# Mutating a nanobody against a RiboL-PSP-HEPN domain protein

The surface this nanobody covered was largely helical, mixing charged and aromatic side chains, with a loop alongside. It belonged to a RiboL-PSP-HEPN domain-containing protein from a Nitrososphaerota archaeon. All structures and binding changes here were computed, and none was measured in the lab.

Target sequence: MVVDEKIEEAKYFLDKIKKATERKDFIPNLSAYLSATRSIPDYLLEDYNVKYGLKISLDKRLNKDIFEEVARRRNNPNAIAFIKGYNNNFKKLTRDKVAKLLLTKRNIRVHRTDLPLQKNVSASIIENGGKRSAISNTRVKWLFDDYKEADVIEVCKEFLRLMNDFVKNVTTKFP

Starting nanobody: DVQLVESGGGLVQPGGSLRLSCAASESRTIIQREAWYRQGPGEQRELVAVIIGPTHKKYADSVKGRFTISRDNAKNMVYLLMSNLRPEDTAVYYCNREIVWPWGQGTQVTVSS

Computed backbone of the complex, before any changes:
């Protein structure tokens, strides 16, 4: 399924933001992560466009309204039942604070904060000699400039979990 | 929406080479996913190659070792270098960033046996 490939892309970028220590690396990977993760619901629509043989012509970006229009126009009962279940699950997703934030927030501003490492971990990291591991006993943490300065990486991890749950709930009901 | 335009297709003999190009109407982000797809006569569109970020590449088994995807972010270009072409590589080739966005016209590759 192409939705699984998009989830894998989101995981790749999530791994990159977890490892980023500088803004020039963090910001582009965060942007790519959000773009990939926001697209997951539309990629699920494409899998079912193929599954039900709807042959939706894309004059514009595929979305749930286009899918529903074609499903009804072709009078395909499986596709109509699917899009109703999809819409119900998508509404549940958008009620979540994290999903609502990351689906709708367009100008995401973040800042870096250095945090002291625990003594045992700090000794090991300092002795490694690499730029990040050789420089200090600090751990890098990224915070939103707004939204109560929530931890960006932890919020992103939750967003992907919610997207995985959305996909699983739909695909389990419409095998 | 970014418009992608494919070029570089043509008629080539088996064992030959071609380089396909993908131009975008807007600047790419430096690490965005880019991919090549192909569709042969009467076939479904299939993934050929994908590049994610600066170094992550994936190929269809049928083209591994023969095709190479690459990007040049300064020129806003993505390429598909095709080598050792076979008649079964005959298809319309499309580049795509998001498969849920409109597809371009594609570029025809014909490998005559």

Residues were numbered sequentially along each chain, not by an antibody scheme. The binder's CDR1 and CDR2 lay against the helical patch around target Glu9, Tyr12 and Phe13, while CDR3 ran past target Tyr43 to the loop from Leu58 to Leu62. Each step made one mutation in the parent, the best design up to that point.

## Step 1: Ile52Phe

Binder Ile52, in CDR2, rested against target Glu9, Tyr12 and Phe13. From what the model said, Ile52Phe likely enhanced binding, and it was carried forward. The ring touched the same residues, while CDR3 lost contact with target Val2 and Leu58, so the contacts alone did not explain the gain.

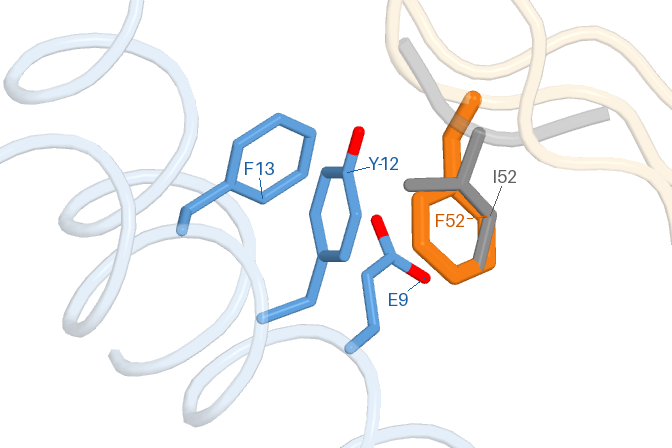
Ile52Phe beside target Glu9, Tyr12 and Phe13, with the old side chain gray, the new one orange and the target's residues blue. Here and below, any dashes link polar atoms that lie close in one sampled model; some don't hold up in repeat predictions, and the text doesn't count them.

## Step 2: Trp101Leu

Binder Trp101, in CDR3, leaned on target Arg61. When Trp101Leu was introduced, predicted binding improved, and this variant became the parent. Leucine kept that contact, and binder Glu98, Ile99 and Val100 gained packing against target Tyr43, Val2 and Arg61, respectively. A smaller nonpolar side chain may have let the loop settle more closely.

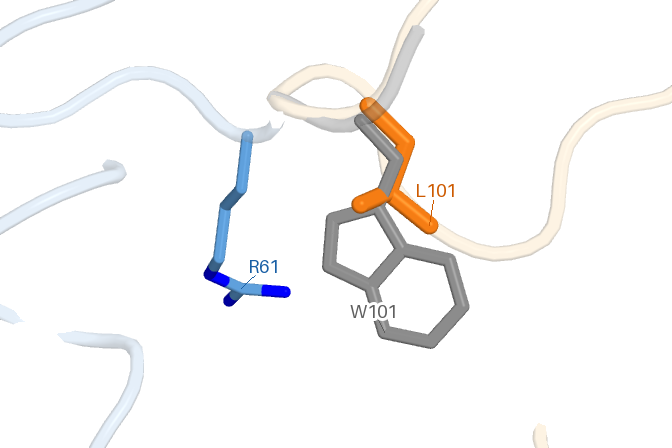
Trp101Leu beside target Arg61.

## Step 3: Arg33His

Binder Arg33, in CDR1, packed against target Glu9 and formed a salt bridge with it, despite the nearby positive charge of target Lys6. Under Arg33His, predicted affinity went down sharply, and arginine stayed. No reliable pose emerged. Histidine, shorter and mostly neutral, probably could not sustain the salt bridge.

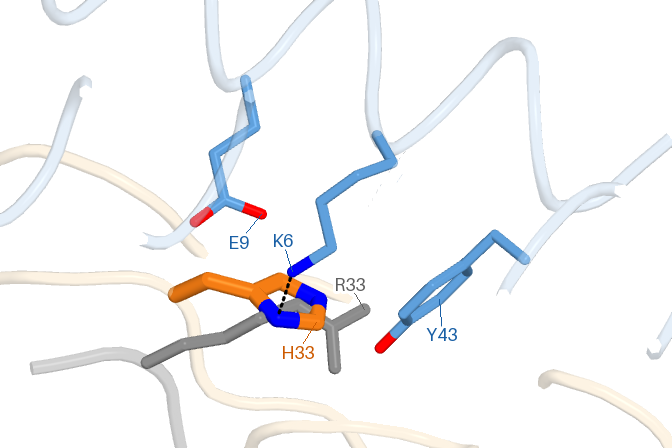
Arg33His with target Lys6, Glu9 and Tyr43.

## Step 4: His56Tyr

Binder His56, in CDR2, touched only target Tyr12. In the His56Tyr variant, modelled recognition of the target improved, making it the new parent. Tyrosine reached target Glu9, Tyr12 and Phe13. Binder Phe52 traded target Tyr12 for Ala32 and Ala36, and binder Pro54 met target Pro28. This broader packing apparently outweighed a lost salt bridge between binder Lys58 and target Glu8.

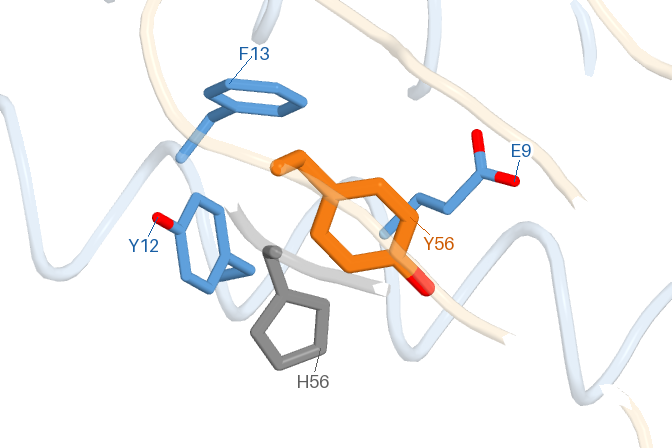
His56Tyr with target Glu9, Tyr12 and Phe13.

## Step 5: Ile99Val

Binder Ile99, in CDR3, sat against target Val2, Tyr43 and Glu46. With Ile99Val introduced, computed affinity fell, so isoleucine was kept. Valine had the same partners, but CDR2 regained target Tyr12 and lost Pro28, Ala32 and Ala36. Removing one carbon may have loosened the fit enough to shift the binder.

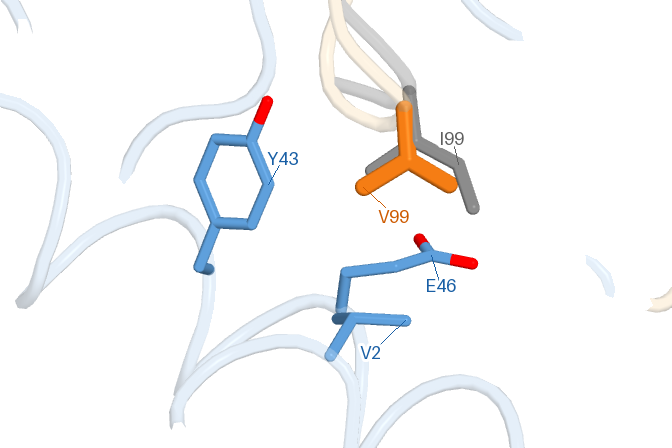
Ile99Val among target Val2, Tyr43 and Glu46.

## Step 6: Phe52Ile

Binder Phe52 now touched target Glu9, Phe13, Ala32 and Ala36. By the model's account, Phe52Ile likely had little effect on binding, and the parent stood. Isoleucine held Glu9 and Phe13 but missed both alanines, and binder Pro54 left target Pro28. With binder Leu101 and Tyr56 present, the ring seemed to matter less than in step 1.

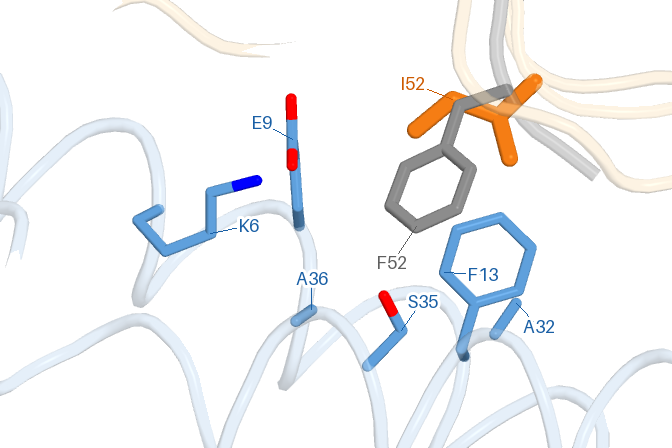
Phe52Ile with target Glu9, Phe13, Ala32 and Ala36.

## Step 7: Phe52Leu

The next mutation also replaced binder Phe52, which spanned target Glu9, Phe13 and the two alanines. When Phe52Leu entered the parent, predicted binding weakened, and it was dropped. Leucine touched only Phe13. Binder Pro54 lost target Pro28, although binder Gln44 picked up target Val50. Since leucine and isoleucine are the same size, shape probably made the difference.

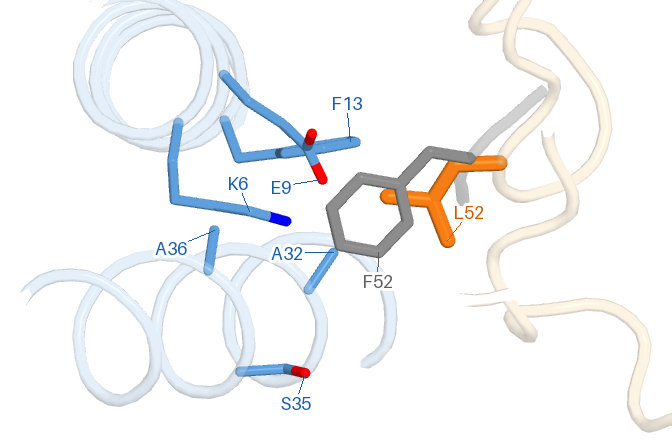
Phe52Leu with target Glu9, Phe13, Ala32 and Ala36.

## Step 8: Thr55Ile

Binder Thr55, in CDR2, made a hydrogen bond to target Tyr12. Under Thr55Ile, expected affinity dropped steeply, and threonine remained. The model could not place the variant with confidence. Isoleucine branches like threonine but lacks its hydroxyl, so a lost hydrogen bond was a plausible cause.

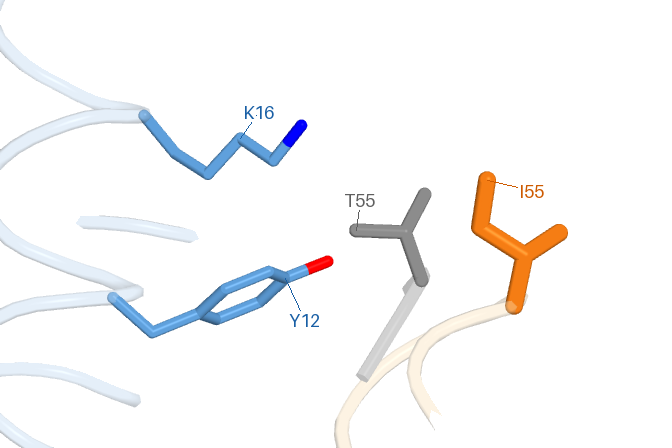
Thr55Ile near target Tyr12 and Lys16.

## Step 9: Glu98Leu

Binder Glu98, in CDR3, formed a salt bridge with target Lys6 and both packed against and hydrogen-bonded to target Tyr43. In the Glu98Leu variant, predicted recognition was far poorer, and the parent was retained. The pose was uncertain. Leucine offered neither charge nor a side-chain acceptor, presumably leaving both polar partners unsatisfied.

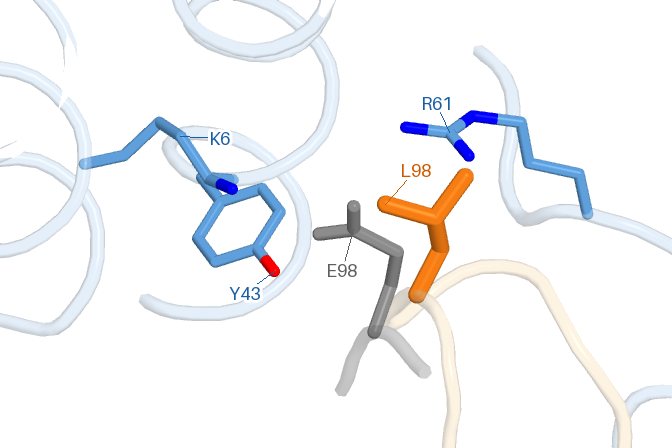
Glu98Leu, laid onto the parent's pose, with target Lys6, Tyr43 and Arg61.

## Step 10: Pro102Phe

Binder Pro102, in CDR3, nestled against target Leu58, Asp59 and Lys60. With Pro102Phe introduced, modelled affinity fell a long way, and proline stayed. No dependable complex was found. Proline's ring restricts the backbone, and losing it may have changed the shape CDR3 presented to the target's loop.

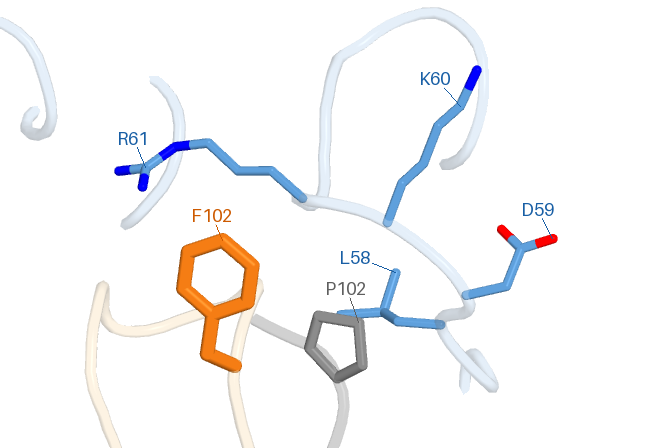
Pro102Phe, laid onto the parent's pose, with target Leu58, Asp59 and Lys60.

## Step 11: Arg33Trp

Binder Arg33 still paired with target Glu9, close to target Lys6. According to the model, Arg33Trp likely diminished binding greatly, and it was set aside. The variant had no convincing pose. Tryptophan is large but uncharged, which suggested that bulk could not replace the ion pair.

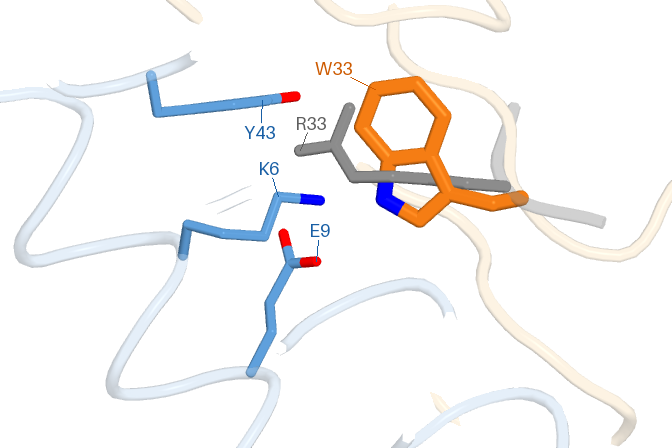
Arg33Trp, laid onto the parent's pose, with target Lys6, Glu9 and Tyr43.

## Step 12: Arg33Leu

This mutation put an aliphatic side chain where binder Arg33 bridged to target Glu9. When Arg33Leu was introduced, computed binding was much weakened, leaving the parent in place. How the variant would sit was unclear. As with histidine and tryptophan, removing the repulsion from target Lys6 apparently could not repay the loss of the salt bridge.

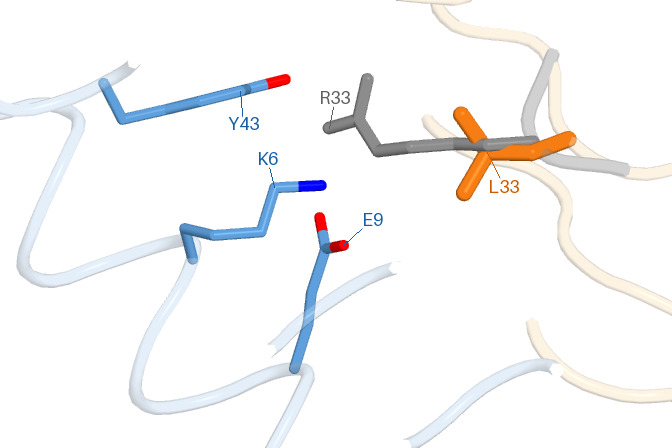
Arg33Leu, laid onto the parent's pose, with target Lys6, Glu9 and Tyr43.

## Step 13: Phe52Asp

Binder Phe52 lay between target Glu9 and the nonpolar Phe13, Ala32 and Ala36. Under Phe52Asp, predicted affinity plunged, and phenylalanine was kept. No trustworthy pose resulted. Aspartate would have brought a negative charge next to Glu9 on an otherwise greasy patch, probably a worse mismatch than leucine's shape.

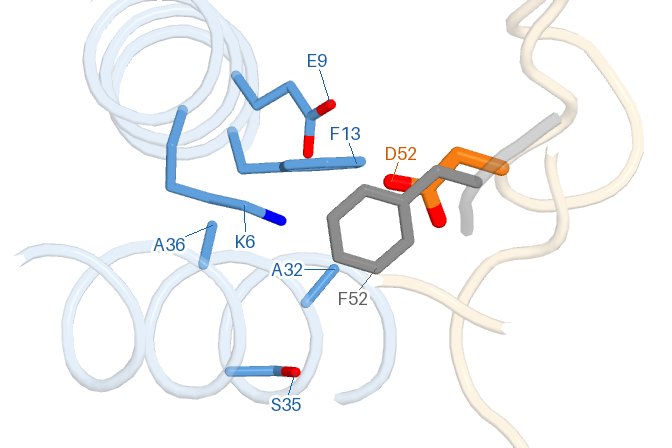
Phe52Asp, laid onto the parent's pose, with target Glu9, Phe13, Ala32 and Ala36.

## Step 14: Pro102Ala

Binder Pro102 remained against target Leu58, Asp59 and Lys60. In the Pro102Ala variant, modelled recognition was far below the parent's, and it was discarded. Its placement was again uncertain. Small and large replacements had both fared badly, pointing to proline's rigidity or particular shape rather than simple crowding.

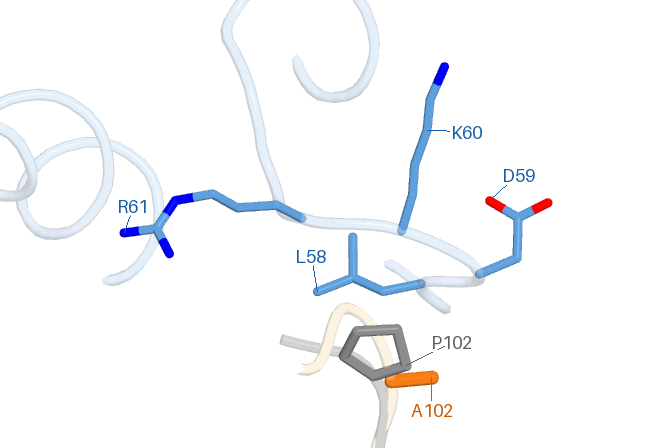
Pro102Ala, laid onto the parent's pose, with target Leu58, Asp59 and Lys60.

## Step 15: Leu101Gln

Binder Leu101 rested on target Arg61. With Leu101Gln introduced, predicted affinity fell markedly, and leucine stayed. Glutamine still touched Arg61, and the backbone of binder Ile99 gained a hydrogen bond to target Tyr43. CDR2 regained target Tyr12 but lost Pro28, Ala32 and Ala36. These shifts hardly explained so large a drop, though a polar amide may have suited arginine's hydrocarbon stem poorly.

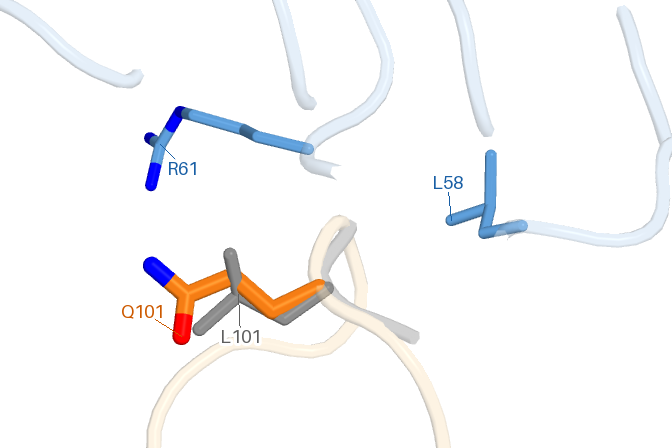
Leu101Gln with target Leu58 and Arg61.

## What the target wanted from a binder

The best design carried Ile52Phe, His56Tyr and Trp101Leu. It had a confidently modelled interface and was predicted to bind far better than the start.

Final nanobody: DVQLVESGGGLVQPGGSLRLSCAASESRTIIQREAWYRQGPGEQRELVAVIFGPTYKKYADSVKGRFTISRDNAKNMVYLLMSNLRPEDTAVYYCNREIVLPWGQGTQVTVSS

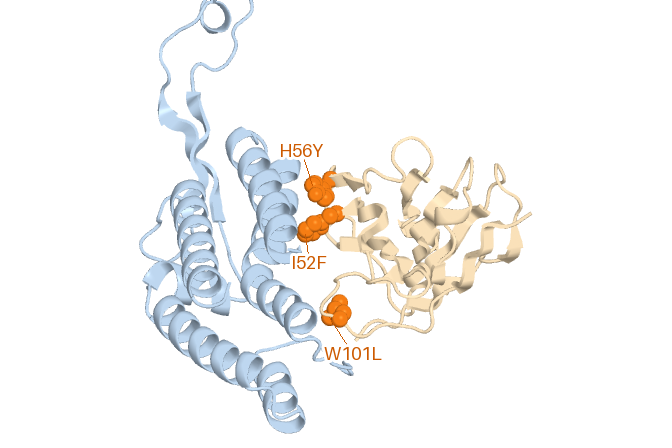
The final complex, with the target pale blue, the binder pale orange and the side chains that differ from the start as orange spheres.

The predictions favored keeping three polar anchors on the binder: Arg33 for target Glu9, Thr55 for target Tyr12, and Glu98 for target Lys6 and Tyr43. Around target Phe13, they favored tyrosine at binder position 56 and phenylalanine at 52, where isoleucine did about as well in the later parent. In CDR3 they preferred isoleucine at 99, a medium-sized nonpolar leucine at 101 and proline at 102. Binder Val100, never mutated, made a backbone hydrogen bond with target Leu62.

The changes to avoid, by these predictions, were stripping an anchor of its charge or hydroxyl, placing leucine or especially aspartate at binder position 52, shortening Ile99, making position 101 polar and replacing Pro102.